# Side-chain changes in an antibody Fv against a DUF6906 domain-containing protein

Target, a DUF6906 domain-containing protein: MLYHKRREKERRQIMRRGKKPTRKQKIRLGQAGLAPENWLVVKQKANGELIILNKYHDTIRVIPPLAG

Starting Fv, with VH and VL each numbered sequentially: VH: QVQLVQSGAEVKKPGASVKVSCKAFGYTLTNSLIHWVRQAPGQGLEWVGWILYFIGYTRYAQKFQGRVTMTRDTSISTAYMELSRLRSDDTAVYYCARELIYVGKVEISWGQGTMVTVSS VL: DIQMTQSPSSVSASVGDRVTIACQASQYIDNKLNWYQQRPGKAPQLLIYAASNLASGVPSRFSGSGSGTDFTLTINSLQPEDFATYYCQQDLLQVRTFGGGTKLEIK

Structure prediction before any mutation:
Amino acid sequence: MLYHKRREKERRQIMRRGKKPTRKQKIRLGQAGLAPENWLVVKQKANGELIILNKYHDTIRVIPPLAG
Amino acid sequence: QVQLVQSGAEVKKPGASVKVSCKAFGYTLTNSLIHWVRQAPGQGLEWVGWILYFIGYTRYAQKFQGRVTMTRDTSISTAYMELSRLRSDDTAVYYCARELIYVGKVEISWGQGTMVTVSS
Amino acid sequence: DIQMTQSPSSVSASVGDRVTIACQASQYIDNKLNWYQQRPGKAPQLLIYAASNLASGVPSRFSGSGSGTDFTLTINSLQPEDFATYYCQQDLLQVRTFGGGTKLEIK
């Protein structure tokens, strides 16, 4: 019970807050045509894709990985 | 194009639950929101909620909080909506819809709909 | 949740006519407004996103305008296939809300 509630809360908290982009992530946001200061990073996938959250509209988007 | 195939029509009694499936054919749902939208006979569209397919995070319309659960099984490219404590005014066609959430792309594809009838 | 009010609830028109459908949000939604078309017995289809952008494959006779709380869908030179029900939908703040719909009928 408590473990599952904590896991769910942590997942929700990460999604709601997101985290400030790192320097490398800010570069990737700029390369995608986005203003880095308007976005939070929710998750970076193992394949390099970024799940991002807009600070003002709560829009969720995905940025493709960098070409190789 | 994504093809979304939903499970078949259901007839339920009040107080029961229903679980509708939505299976993708042709490619992966990893960069998608899967929405559920219902339409009562002769009525308009009503958004029920979405699931962020990759993570499993959900958002529900306030009206459905506490009665709806959206899940997915990534091994079979399938999303689910379960609605509990059914009542007659839950009778509707339930659609799933896939929204691609890649930056710079706008794509939405709909399933064929699943009729759920709730009657005594 | 944000309420969306559409008007009119129905309209009768002839092929070749120009029709305007209105949608109003209960609060400011910027340009986060989509328009859908639903033909009888079919699933809805996206027409317009972000208030004014045509979805892929949508004829140029469709246009959208507005921002903030007041939005319009305009169909110029109606075609037989345009007789359907039209819904606005807001997509601000992750929650979605449809308007009540506008049924466009042949006169």
């Amino acid at each position: 019970m408590l473990y599952h509630k904590r896991r769910e809360k942590e997942r929700r908290q990460i999604m709601r807050r997101g985290k400030k982009p790192t320097r490398k992530q800010k570069i990737r946001l700029g390369q995608a045509g986005l203003a880095p200061e308007n976005w939070l990073v929710v998750k970076q996938k193992a394949n390099g894709e970024l799940i991002i959250l807009n600070k003002y509209h709560d829009t969720i988007r995905v940025i493709p990985p960098l070409a190789g | 194009q994504v093809q979304l195939v939903q499970s078949g029509a259901e007839v339920k009694k009040p107080g029961a639950s229903v679980k509708v499936s939505c299976k993708a054919f042709g490619y992966t749902l990893t960069n998608s929101l899967i929405h559920w939208v219902r339409q009562a006979p002769g009525q308009g569209l009503e958004w029920v909620g979405w699931i962020l397919y990759f993570i499993g995070y959900t958002r529900y319309a306030q009206k459905f909080q506490g009665r709806v659960t959206m899940t997915r099984d990534t091994s079979i490219s399938t999303a689910y909506m379960e609605l509990s404590r059914l009542r007659s005014d839950d009778t509707a066609v339930y659609y799933c819809a896939r929204e691609l959430i890649y930056v710079g792309k706008v794509e939405i594809s709909w399933g064929q709909g699943t009729m759920v009838t709730v009657s005594s | 949740d944000i309420q969306m009010t559409q008007s009119p609830s129905s309209v009768s028109a002839s092929v070749g006519d120009r029709v305007t459908i209105a949608c109003q949000a209960s609060q400011y939604i910027d340009n986060k407004l989509n328009w859908y078309q639903q033909r009888p017995g079919k699933a809805p289809q996206l027409l317009i996103y972000a208030a004014s952008n045509l979805a892929s494959g949508v004829p140029s006779r469709f246009s959208g305008s507005g921002s903030g709380t007041d939005f319009t869908l305009t169909i110029n030179s109606l075609q037989p296939e345009d007789f359907a029900t039209y819904y606005c939908q807001q997509d601000l703040l992750q929650v979605r809300t449809f308007g009540g719909g506008t049924k466009l009928e042949i006169k």

All structures and effects described here were predicted by a model rather than measured, and real binding may differ.

## CDR-L3 and target H57

The first candidate, VL L93S, was expected to weaken binding. In the starting design, which served as the template, VL L93 lay against target H57 and D58 and formed a main-chain hydrogen bond with H57. Serine kept no stable contact with the target. This suggested that a longer side chain helped hold this part of CDR-L3 in place.

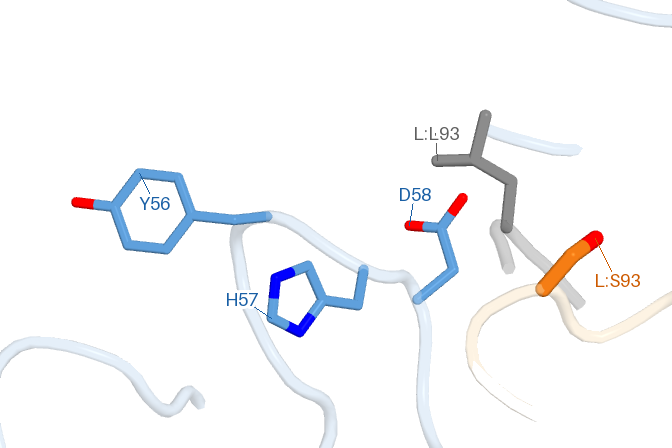
VL L93S beside target Y56, H57 and D58, with the old side chain in gray, the new one in orange and target residues in blue. Only one of the repeated predictions is pictured each time, with dashes for its possible hydrogen bonds; the text goes by what most predictions agree on, which may be fewer bonds.

VH Y57V/VL L93N, applied to the same template, yielded a looser predicted binder. VH Y57 in CDR-H2 had only grazed target R16, whereas VL L93 had engaged H57 and D58. The candidate could not be placed reliably on the target. Loss of the leucine was a plausible cause, given the serine result, but the two changes were not separated.

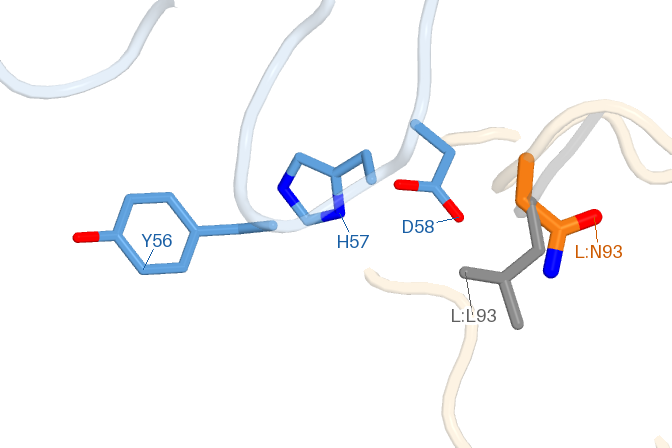
VL L93N near target Y56, H57 and D58, with the candidate overlaid on the template's pose.

## CDR-H3 and the target strand around V62

When VH W50A/V103E was introduced, predicted affinity fell sharply. VH W50 had covered target I60, while VH V103 had rested on R61 and I63 and paired its backbone with that of V62. No dependable binding mode emerged. Removing a large aromatic ring or placing a carboxylate beside nonpolar I63 could each have been costly.

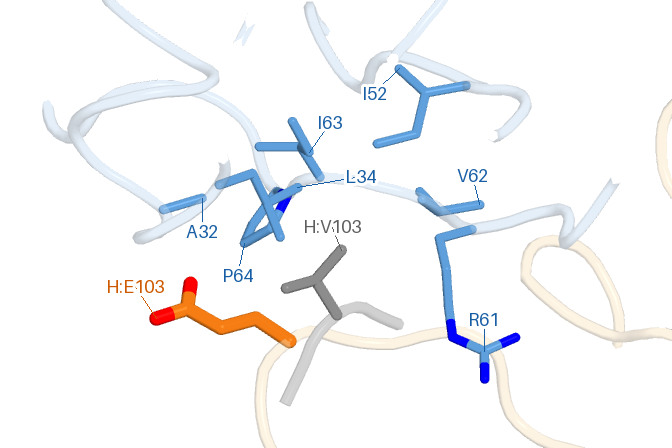
VH V103E overlaid on the template's pose, among target residues including R61, V62 and I63.

Given VH I101F alone, the Fv was predicted to bind far worse. The isoleucine had touched target V62 and shared a main-chain hydrogen bond with it, whereas the phenylalanine candidate had no well-defined placement. A rigid ring may have been too bulky to let CDR-H3 lie along the strand.

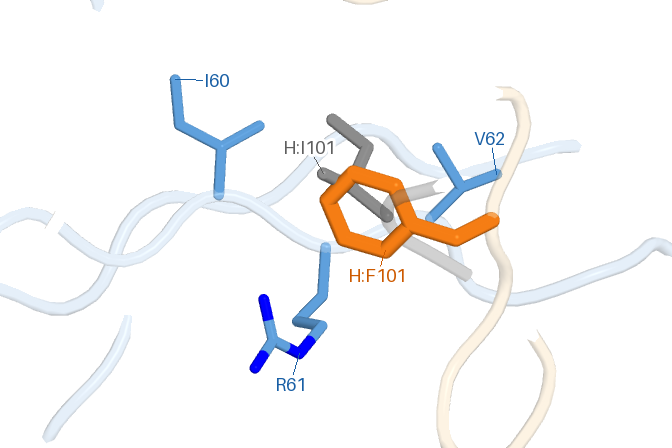
VH I101F beside target I60, R61 and V62.

## CDR-L3 and target D58

With VL Q94S, computed affinity increased. The glutamine had leaned on target D58 and hydrogen-bonded to its backbone. Serine kept both interactions, reached T59 and took over the main-chain bond to H57 from VL L93. The Fv also shifted, so that VH R59 formed a salt bridge with target D58 and VH I101 met target R61. The small polar residue appeared to permit a closer fit, and this candidate became the template.

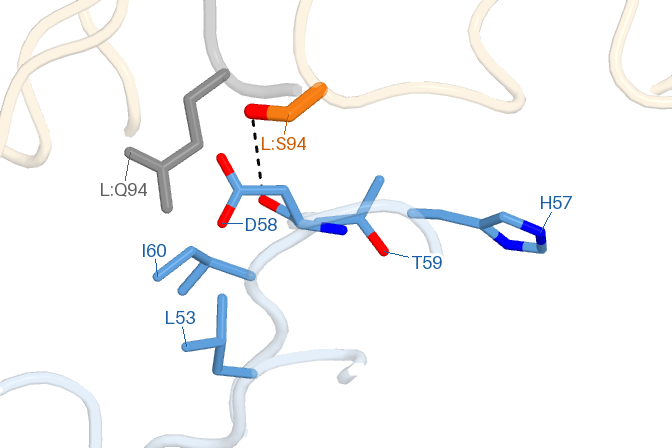
VL Q94S with target L53 and the segment from H57 to I60.

## CDR-H2 and neighboring loops along the target strands

Once VH F54I was made, the Fv was predicted to bind worse. The phenylalanine had spread across target K43, K45 and I51, but isoleucine only brushed I51. VH I55 also lost I51, and VH I101 lost R61. The smaller hydrophobe seemed to surrender the ring's packing without supplying another interaction.

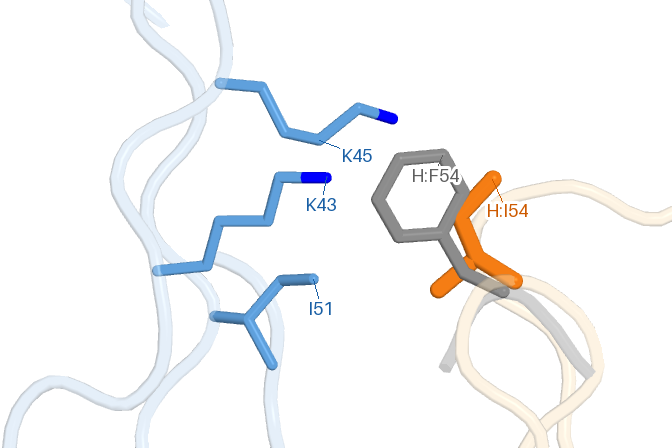
VH F54I facing target K43, K45 and I51.

VH R59H/VL L93K was expected to leave binding about as it was. Histidine made no lasting contact, giving up the salt bridge to target D58 along with the arginine's close approach to the like-charged target R17. The lysine stayed against target H57 and added a hydrogen bond to it, while VL S94 lost its bond to the D58 backbone. Gains and losses may have cancelled, and neither change was kept.

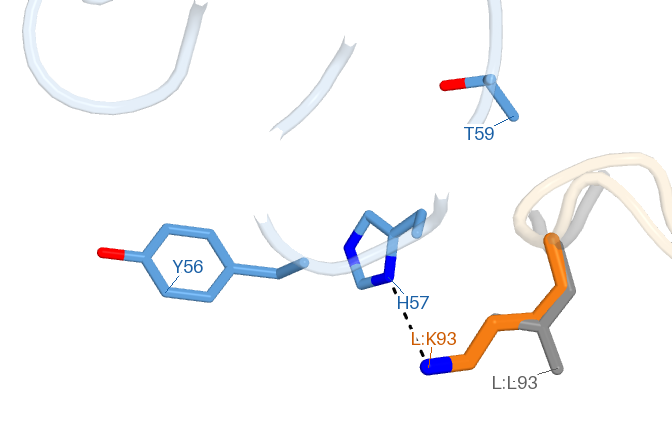
VL L93K beside target Y56, H57 and T59.

Applied alone, VH I101L yielded a binder modelled as equivalent to the template. Leucine preserved the packing on target I60, R61 and V62 and the main-chain pairing with V62, and added a backbone hydrogen bond to R61. In CDR-H1, however, VH N31 lost its contacts with target K45, E49 and V62. The site apparently tolerated another aliphatic residue of the same size, but the template was retained.

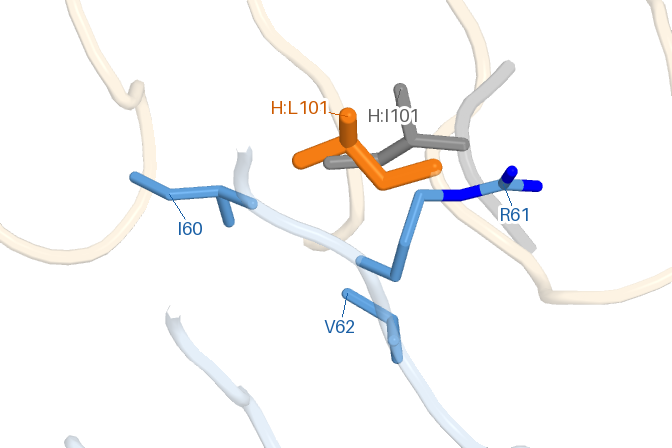
VH I101L against target I60, R61 and V62.

When VH F54Y/I101Q was put in, predicted affinity dropped steeply. The pair added a hydroxyl to the ring that had covered target K43, K45 and I51, and put an amide where isoleucine had met I60, R61 and V62. The resulting complex was too uncertain to interpret. Burying a polar group against the strand was a possible penalty, although the tyrosine could also have contributed.

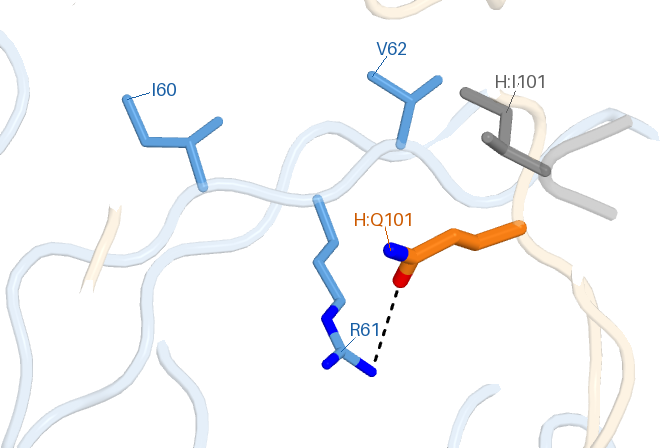
VH I101Q next to target I60, R61 and V62.

Given VH G104K, the Fv was expected to bind worse. This CDR-H3 glycine had no persistent target contact. Lysine just reached target Q31 and A32, and VH R59 gained a contact with target I14, so the contacts did not explain the decline. The loop may have relied on the backbone freedom of glycine.

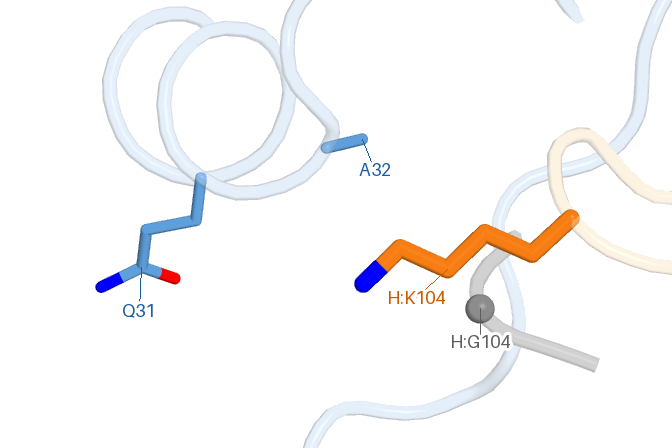
VH G104K near target Q31 and A32.

In the case of VH F54I/Y102F, computed affinity decreased. VH F102 still lay against target E49, V62 and P64 and gained a backbone hydrogen bond to R61, but without the hydroxyl it no longer bonded to E49. VH I54 retained only target K45. Although VH Y57 picked up target V42, VH I55 and I101 again lost I51 and R61, respectively. Because VH F54I had been unfavorable alone, the cost of the missing hydroxyl remained unclear.

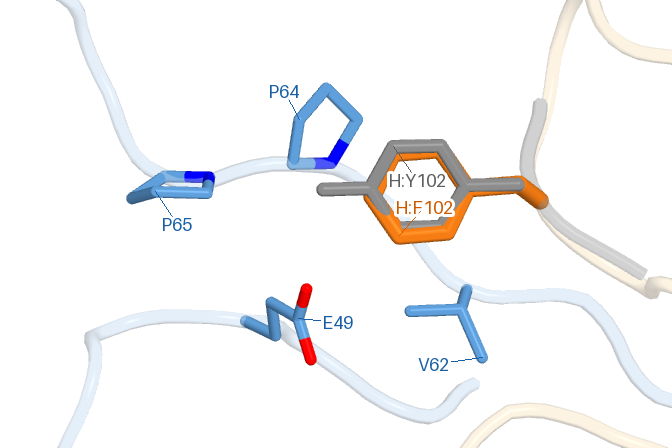
VH Y102F among target E49, V62, P64 and P65.

After VH R59K was made, the Fv was predicted to bind less well. Like arginine, lysine bridged to target D58 and sat near target R17. The differences arose in CDR-L3, where VL S94 lost its hydrogen bond to the D58 backbone and VL L92 gained a backbone bond to target T59. These small shifts offered no clear explanation, but conserving the charge was evidently not enough.

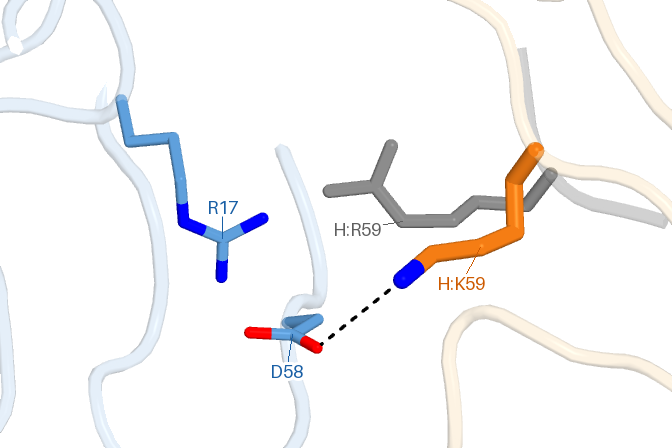
VH R59K with target R17 and D58.

VH F54D was expected to improve binding. Aspartate gave up the ring's contacts with target K43 and I51, and VH I55 lost I51 as well, but the new side chain stayed against K45 and formed a salt bridge with it. Isoleucine had shed similar packing with no such return, suggesting that charge pairing beside these lysines more than repaid the loss. The change joined VL Q94S in the template.

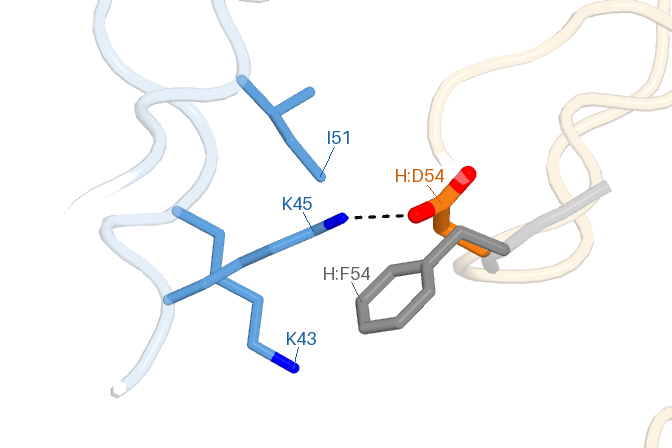
VH F54D facing target K43, K45 and I51.

VH L52F/I101L, applied to that template, yielded a tighter predicted binder. VH L52 had touched only target I60, whereas phenylalanine spanned both I51 and I60. VH L101 made the same contacts as the isoleucine it replaced. Since VH I101L alone had been neutral on an earlier template, broader hydrophobic coverage by the ring was the likelier source of the gain, though a joint effect was not excluded. Both changes were carried forward.

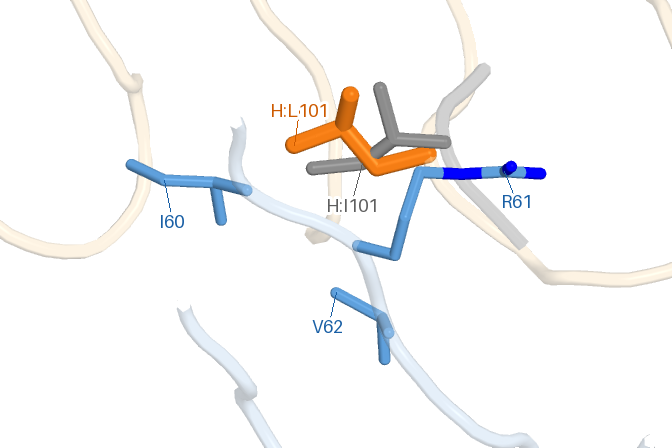
VH I101L alongside target I60, R61 and V62.

## CDR-H2 and CDR-L3 from target H57 to I60

When VH F52L/VL S94G was introduced, predicted affinity fell. The restored leucine kept target I60 but lost I51. VL S94 had hydrogen-bonded to the H57 backbone and to both the backbone and side chain of D58, while resting on D58 and T59. Glycine merely skimmed H57 and D58. The Fv shifted, the main-chain bond to H57 returned to VL L93, and VH Y57 left target V42. Both changes removed contacts, so neither could be singled out, and the template stood.

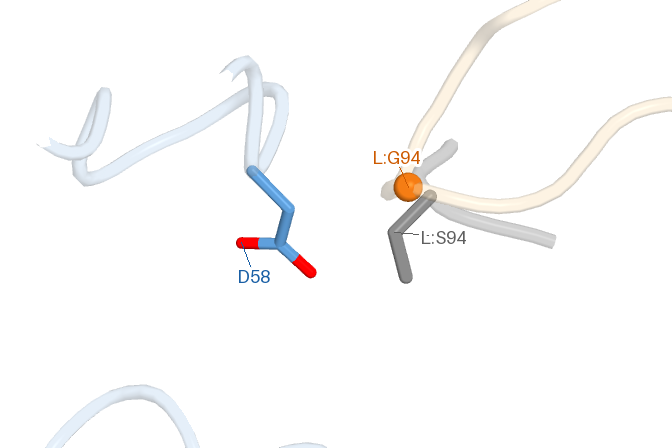
VL S94G beside target D58, with the template overlaid on the candidate's pose.

## The interface as a whole

The best design carried VH L52F/F54D/I101L and VL Q94S. It was predicted to bind far better than the starting Fv, and its interface was modelled with confidence.

Its sequence was: VH: QVQLVQSGAEVKKPGASVKVSCKAFGYTLTNSLIHWVRQAPGQGLEWVGWIFYDIGYTRYAQKFQGRVTMTRDTSISTAYMELSRLRSDDTAVYYCARELLYVGKVEISWGQGTMVTVSS VL: DIQMTQSPSSVSASVGDRVTIACQASQYIDNKLNWYQQRPGKAPQLLIYAASNLASGVPSRFSGSGSGTDFTLTINSLQPEDFATYYCQQDLLSVRTFGGGTKLEIK

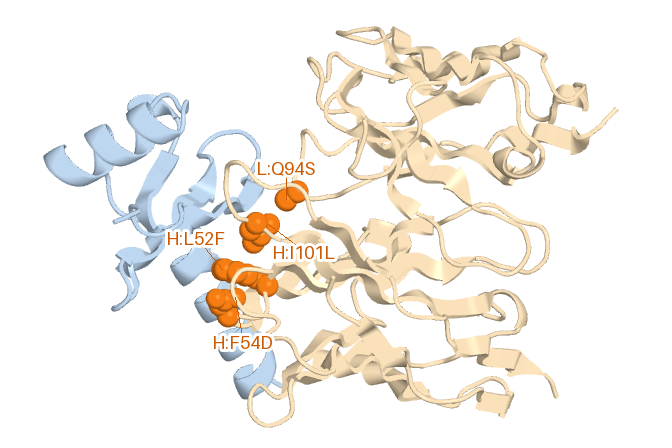
The final complex, with the target in pale blue, the Fv in pale orange and side chains that differ from the start as orange spheres.

The predictions favored a binder that followed the target segment from H57 to V62, pairing backbone with backbone at both ends. At V62, this role fell to VH 101 and VH V103, with leucine or isoleucine suiting position 101 and VH Y102 bonding to target E49. At H57, serine was preferred at VL 94, next to a side chain at VL 93 long enough to rest on the histidine.

Around this core, the preferred design covered target I60 with the aromatic VH W50 and F52, the latter also reaching I51. It matched target K45 with aspartate at VH 54 and target D58 with arginine at VH 59, while VH N31 hydrogen-bonded to K45 and E49.

The predictions disfavored phenylalanine at VH 101 strongly, and also isoleucine at VH 54, lysine at VH 59 or 104, and serine at VL 93. Glutamine at VH 101, glutamate at VH 103, alanine at VH 50 and glycine at VL 94 appeared only in unfavorable pairs, so the case against each was less certain.